The target is the flagellum biosynthesis repressor protein from Rhodospirillales.

Target sequence: MPLKLRLKAGEHLVVNGALIKAETSATLVLMNHARFMRDRQIMRPEEADSPARRIYFSVQNTYLAAEDERPAMLALQRDLVRDFHDATRNAAIREKLDELNRHIDEEDYYPALQLARDVITYEDIVLGRGPASAEQIPAGGEMTD

Starting binder sequence: MRKEFIRAYFREMRELLKAWREVKKKAREEGLSEEELFKKWYEVFKEHKAGEWKKGWDEFFNQ

Folding the sequences together gives this model.
């Protein structure tokens, strides 16, 4: 069945490896199946600036890769996951990484991307860059007023 | 351009993974915390000038 996608001006869409930018608001219809990512899902290269973000970026690259490129992208993605898995003591994060690999084996890329976001959140907390750290600074919000 | 991006990306990632694995090995030998390891990994990331392939990737996606 055709899929309707609404894009706001300036939003991007990747379809089968092609990057599309909406200059003005548009409604698009995908008339048949395609590999795609909407703007909010797309991680830009400059955003992939941490180990966990590289995991997300590698899943994205594997999903969007051409068929002849996908095996090499997948191998890199698995190396990144293995290294992070070996580096963390957090059992829940290790389980999420194992689940991510199982989803990739089944070609379920969206659940894998979601799990990679969970790992990013964890990494940010460990590094003091997460929401909890930000909220502690505004405890400052307790400077509040 | 796309092929050049892919080659640059893999080259950078192989170098980065090697550097990260060395840091992980040293951190384990020194008994560093996970937080300290992640901080060192982040510093290694900056040191490898990972931005070079990012320009190629941006040009590819912004074409």
């Amino acid at each position: 069945m055709p899929l309707k996608l609404r894009l706001k001006a300036g939003e991007h869409l990747v379809v089968n490896g092609a990057l599309i930018k909406a200059e003005t608001s548009a409604t698009l219809v995908l008339m048949n199946h395609a590999r795609f990512m909407r703007d909010r899902q797309i991680m830009r290269p400059e955003e992939a600036d941490s180990p966990a973000r590289r995991i997300y970026f590698s899943v994205q690259n594997t999903y969007l890769a051409a068929e002849d490129e996908r095996p090499a992208m997948l191998a890199l993605q698995r190396d990144l996951v293995r290294d992070f898995h070996d580096a963390t003591r957090n059992a829940a994060i290790r389980e999420k990484l194992d689940e991510l690999n199982r989803h990739i084996d089944e070609e379920d890329y969206y659940p894998a991307l979601q799990l990679a976001r969970d790992v990013i959140t964890y990494e940010d907390i460990v590094l003091g860059r997460g929401p909890a750290s930000a909220e502690q600074i505004p405890a400052g919000g307790e400077m509040t007023d | 351009m796309r092929k050049e991006f892919i080659r640059a990306y893999f080259r950078e990632m192989r170098e980065l993974l090697k550097a990260w694995r060395e840091v992980k090995k040293k951190a384990r030998e020194e008994g560093l915390s996970e937080e300290e390891l992640f901080k060192k990994w982040y510093e290694v990331f900056k040191e490898h000038k990972a931005g070079e392939w990012k320009k190629g990737w941006d040009e590819f996606f912004n074409q």

All structures and binding outcomes here are computer predictions, not measurements.

What does Phe61→Asn do in the binder's third helix, where the phenylalanine rests against the target's Val14 and Leu19?

Result: Predicted affinity is much lower. Asparagine loses Val14 and only grazes Leu19, probably because a small polar side chain cannot cover this hydrophobic patch.

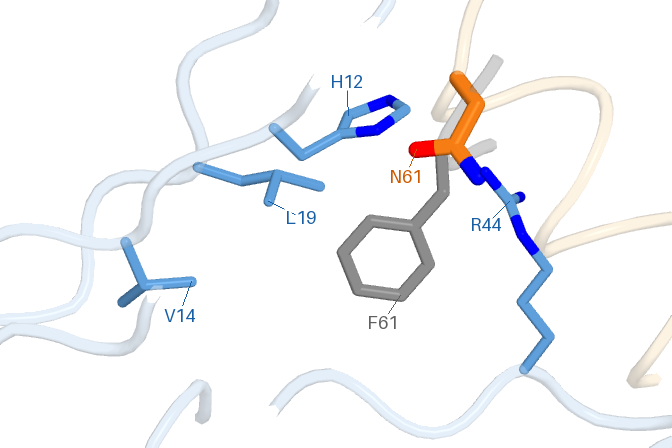
Phe61→Asn beside the target's Val14 and Leu19, with the old side chain gray, the new one orange and target residues blue. In every panel, a dashed line is a polar contact in that particular model; the description keeps to bonds found in a majority of the models.

In the binder's first helix, Lys3 forms a salt bridge with the target's Glu69. How does Lys3→Arg compare?

Result: The variant has lower predicted affinity. Arginine keeps the charge but makes no lasting contact with the target, so its different reach and shape may suit Glu69 less well.

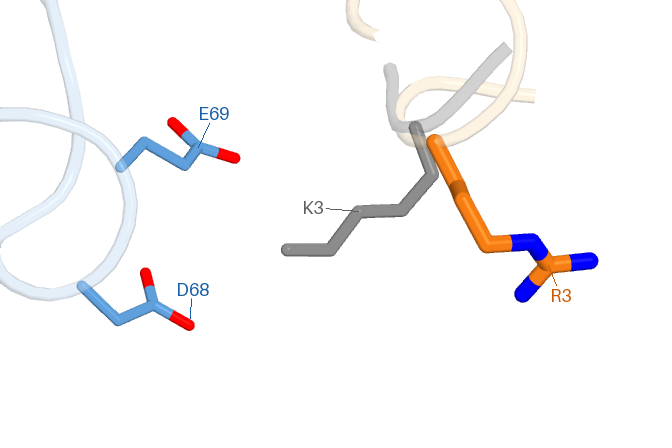
Lys3→Arg near the target's Asp68 and Glu69.

What about Lys39→Met, in the second helix, where the lysine lies against the target's Leu127?

Result: Predicted affinity ends up much lower. Methionine still touches Leu127, while the binder's Arg21 and Glu34 lose some contact with the target's Asp83 and Tyr122. The lost positive charge may matter, but the local contacts do not explain the drop.

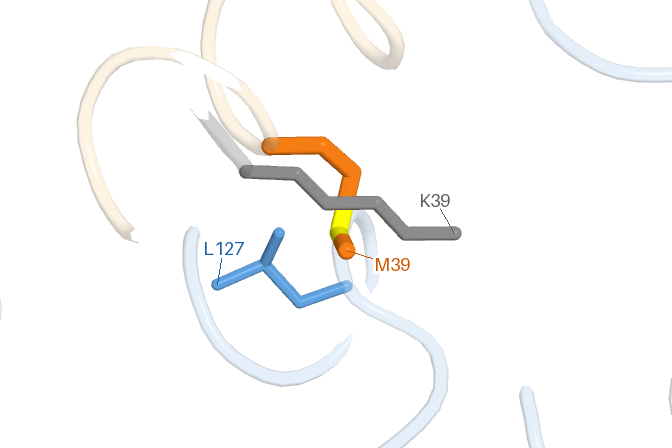
Lys39→Met with the target's Leu127.

And Lys39→Tyr, which puts an aromatic ring at that same position beside Leu127?

Result: Here too, predicted affinity is far lower. The binder has no reliable modelled placement, so there are no new contacts to interpret. Both replacements remove the charge, hinting that lysine offers more than its hydrocarbon stem.

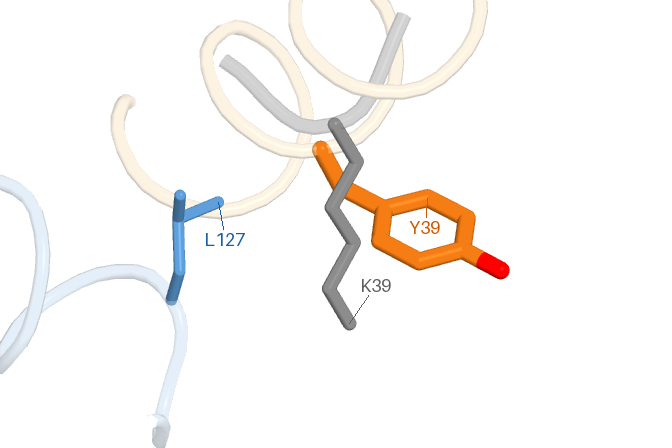
Lys39→Tyr with the target's Leu127.

The neighboring Phe38 sits against the target's Phe84, Glu123, Val126 and Leu127. What follows from Phe38→Val?

Result: Predicted affinity is far lower, and the binder's position becomes uncertain. Valine is hydrophobic too, but is probably too short to span this largely nonpolar surface.

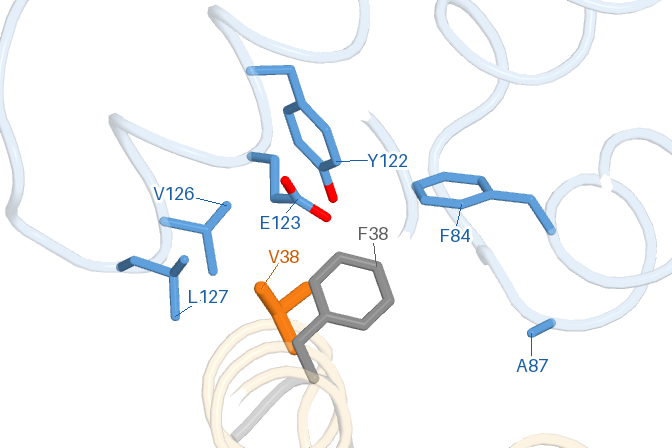
Phe38→Val among the target's Phe84, Glu123, Val126 and Leu127.

Phe60, in the third helix, has no consistent contact with the target. What happens with Phe60→Trp?

Result: Predicted affinity is higher, and this variant becomes the parent sequence. Tryptophan reaches the target's Leu19 and Leu64, its larger ring system likely burying hydrophobic surface that phenylalanine misses. A few contacts also appear elsewhere, but the same ones accompany Lys3→Arg, so they are a less likely cause.

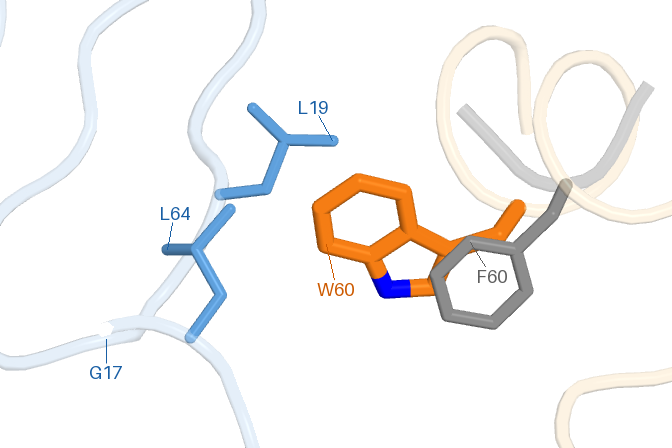
Phe60→Trp near the target's Leu19 and Leu64.

Leu37, in the second helix, touches the target's Ala87. How does Leu37→Val fare?

Result: It gives lower predicted affinity than the parent sequence. Valine loses touch with Ala87, and the binder's Trp20 shifts from the target's Pro51 and Leu80 toward Asp83 and Ala87. The shorter side chain seems to leave a gap that unsettles nearby packing.

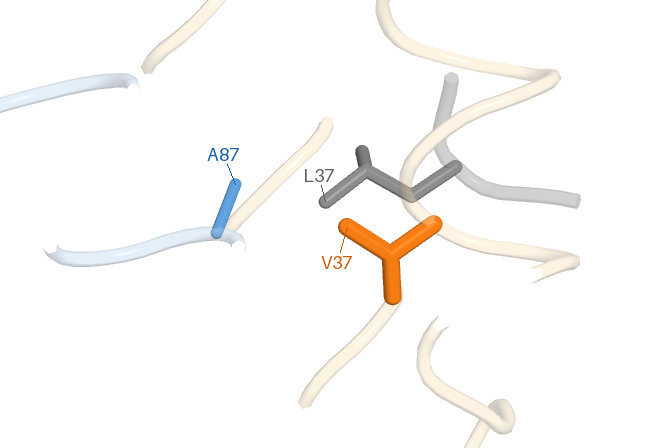
Leu37→Val opposite the target's Ala87.

Glu34, early in the second helix, hydrogen-bonds to the target's Thr88, Tyr122 and the backbone of Arg89. What is the effect of Glu34→Leu?

Result: Predicted affinity is much lower. Leucine only rests against Arg89, and the binder's Arg28 also loses its bonds to the target's Asp86. A hydrocarbon side chain cannot accept hydrogen bonds, which probably leaves this end of the interface poorly anchored.

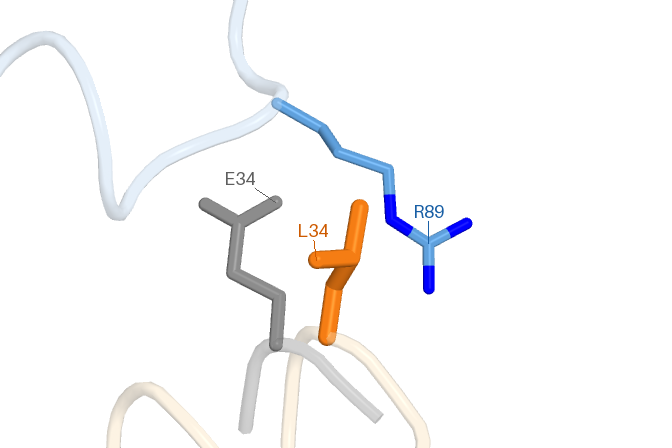
Glu34→Leu near the target's Arg89, with the old binder laid onto the new pose.

Lys54, in the third helix, touches the target's Pro45 and Glu46. What does Lys54→Ala bring?

Result: Predicted affinity is essentially unchanged, and the parent sequence stays. Alanine keeps the Pro45 contact and gives up Glu46, suggesting that lysine's length and charge add little here.

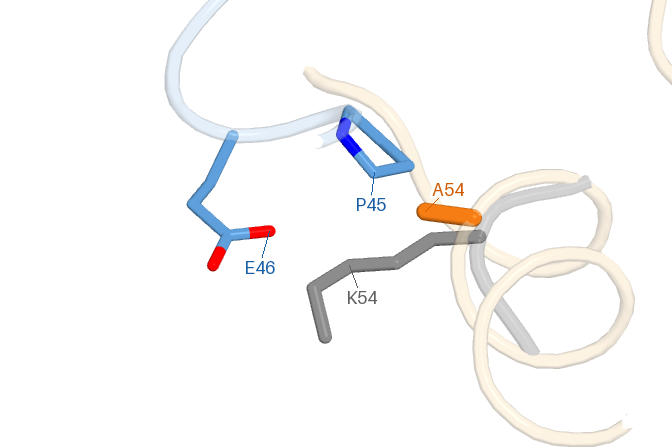
Lys54→Ala beside the target's Pro45 and Glu46.

How about Lys54→Asp, which reverses the charge beside Pro45 and Glu46?

Result: This time predicted affinity is lower. Like alanine, aspartate touches only Pro45, so losing the Glu46 contact is unlikely to be the cause. Repulsion from Glu46, or aspartate's weak tendency to form helices, would fit both variants.

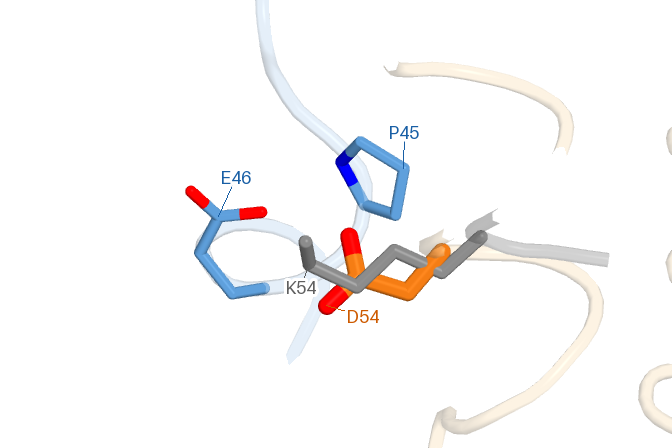
Lys54→Asp beside the target's Pro45 and Glu46.

Trp20, in the first helix, lies against the target's Pro51 and Leu80. What comes of Trp20→Phe?

Result: The variant has higher predicted affinity and becomes the parent sequence, carrying Phe20 alongside Trp60. Phenylalanine keeps both contacts. The binder's Leu16, Leu17 and Phe45 gain contacts with the target's Arg54, Asp79 and Pro51, respectively, while Tyr9 and Met13 lose Leu76 and Leu80. The smaller ring may let the helices settle more comfortably.

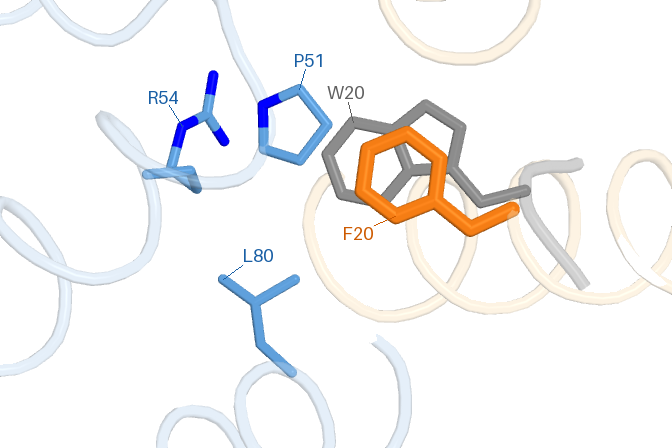
Trp20→Phe with the target's Pro51, Arg54 and Leu80.

With Phe20 in place, what does Trp60→Phe do, restoring the original residue where tryptophan touches the target's Leu19 and Leu64?

Result: Predicted affinity is lower, so Trp60 stays. Phenylalanine holds neither leucine, and the adjacent Phe61 loses contact with the target's His12 and Arg44. This supports the idea that the larger ring helps seat the end of the third helix.

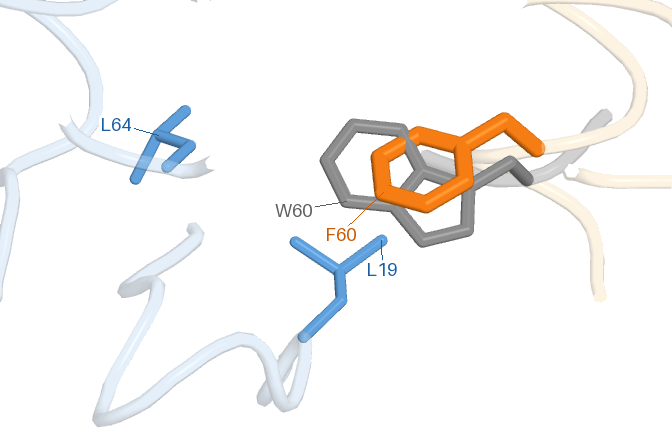
Trp60→Phe near the target's Leu19 and Leu64.

Glu34 still hydrogen-bonds to the target's Thr88, Tyr122 and the Arg89 backbone. How does Glu34→Tyr perform?

Result: Its predicted affinity is far lower. Tyrosine leans on Arg89 but makes none of those bonds, and the salt bridge from the binder's Arg28 to the target's Asp86 disappears. Together with the leucine variant, this suggests a site suited to a compact carboxylate that can accept several hydrogen bonds.

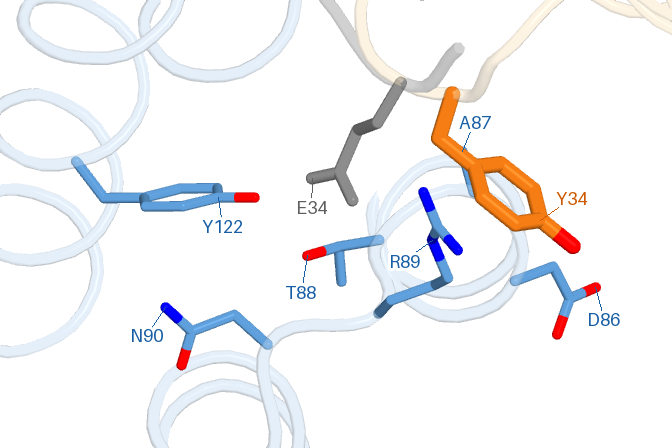
Glu34→Tyr among the target's Thr88, Arg89 and Tyr122.

Tyr42, in the second helix, touches the target's Ser50 and hydrogen-bonds to Arg129. What happens with Tyr42→Gln?

Result: Predicted affinity stays about level, and the parent sequence keeps tyrosine. Glutamine retains Ser50 and hydrogen-bonds to the backbone of the target's Asp49 instead of Arg129. One polar contact apparently compensates for the other.

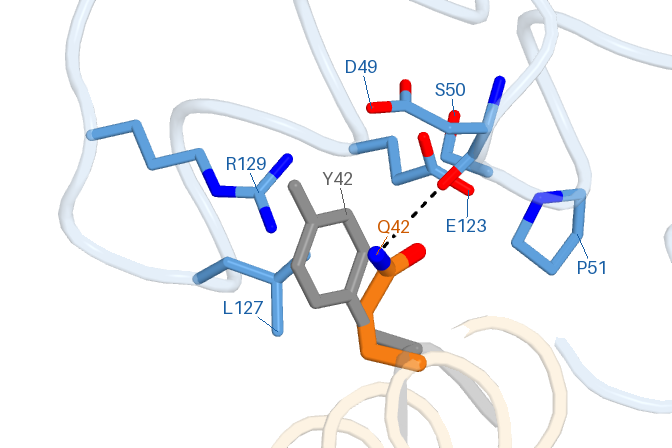
Tyr42→Gln near the target's Asp49, Ser50 and Arg129.

Met13, in the first helix, rests against the target's Arg54 and Leu76. What is the outcome of Met13→Asp?

Result: Predicted affinity is much lower. Aspartate forms a salt bridge with Arg54 and still touches Leu76, but the binder's Tyr9 loses its hydrogen bond to the target's Asn61, and Leu16 loses Arg54. Burying a charge beside Leu76 probably costs more than the salt bridge repays.

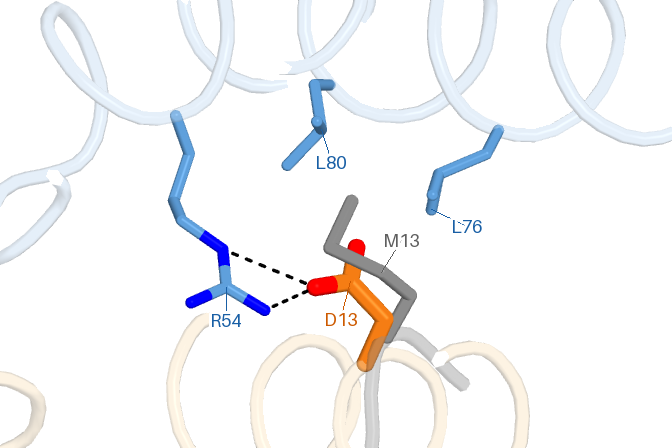
Met13→Asp with the target's Arg54, Leu76 and Leu80.

Phe45, in the second helix, contacts the target's Asp49, Ser50, Pro51 and Arg54. What does Phe45→Thr do?

Result: Predicted affinity is higher, and the substitution is kept. Threonine retains all of these partners except Pro51. The binder's Arg14 gains a salt bridge with the target's Asp79, and Tyr9 and Met13 regain Leu76 and Leu80, though a few other first-helix contacts are lost. A small polar residue may suit this mostly polar spot and let the first helix readjust.

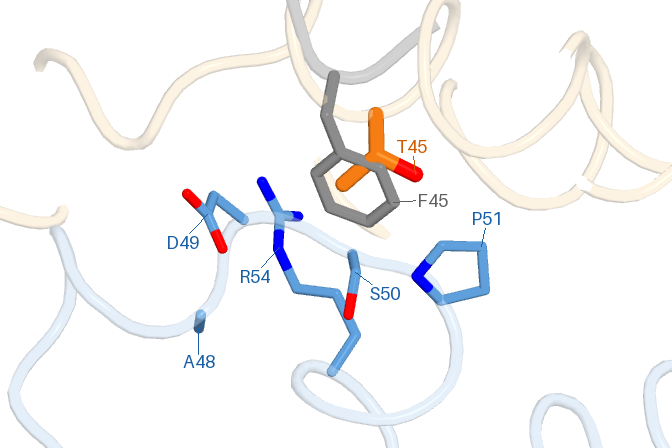
Phe45→Thr among the target's Asp49, Ser50, Pro51 and Arg54.

Which design comes out best overall?

It is Trp20→Phe/Phe45→Thr/Phe60→Trp, with much higher predicted affinity than the starting binder and a confidently modelled interface.

Final binder sequence: MRKEFIRAYFREMRELLKAFREVKKKAREEGLSEEELFKKWYEVTKEHKAGEWKKGWDEWFNQ

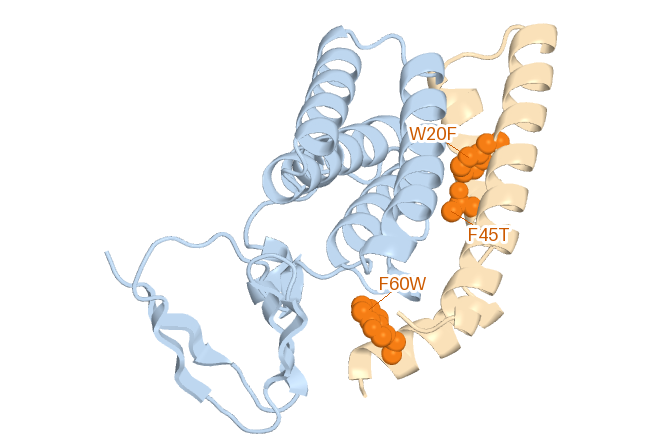
The final complex, with the target pale blue, the binder pale orange and the side chains that differ from the start as orange spheres.

What does this target want from a binder?

The predictions favor large aromatic residues on its hydrophobic patches: Phe38 against the target's Phe84 and Val126, Trp60 against Leu19 and Leu64, and Phe61 against Leu19. They also favor nonpolar Met13 beside the target's Leu76, and Glu34 for its hydrogen bonds to Thr88, Tyr122 and the Arg89 backbone. The binder's Tyr9, Phe10, Trp41, Trp53 and Trp57 contribute further contacts, although no variant tests them.

More bulk is not always preferred. Near the target's Pro51, phenylalanine is favored over tryptophan at binder position 20, and threonine over phenylalanine at 45. Lys3, Leu37 and Lys39 fare better than the replacements tried, though only Lys39 keeps a steady target contact in the final model. Position 42 tolerates glutamine, and 54 tolerates alanine.

The predictions argue against shrinking the aromatics at 38, 60 and 61, trading Glu34 for a residue that loses its hydrogen bonds, or placing aspartate at 13 or 54, even where it gains a salt bridge, as it does at 13.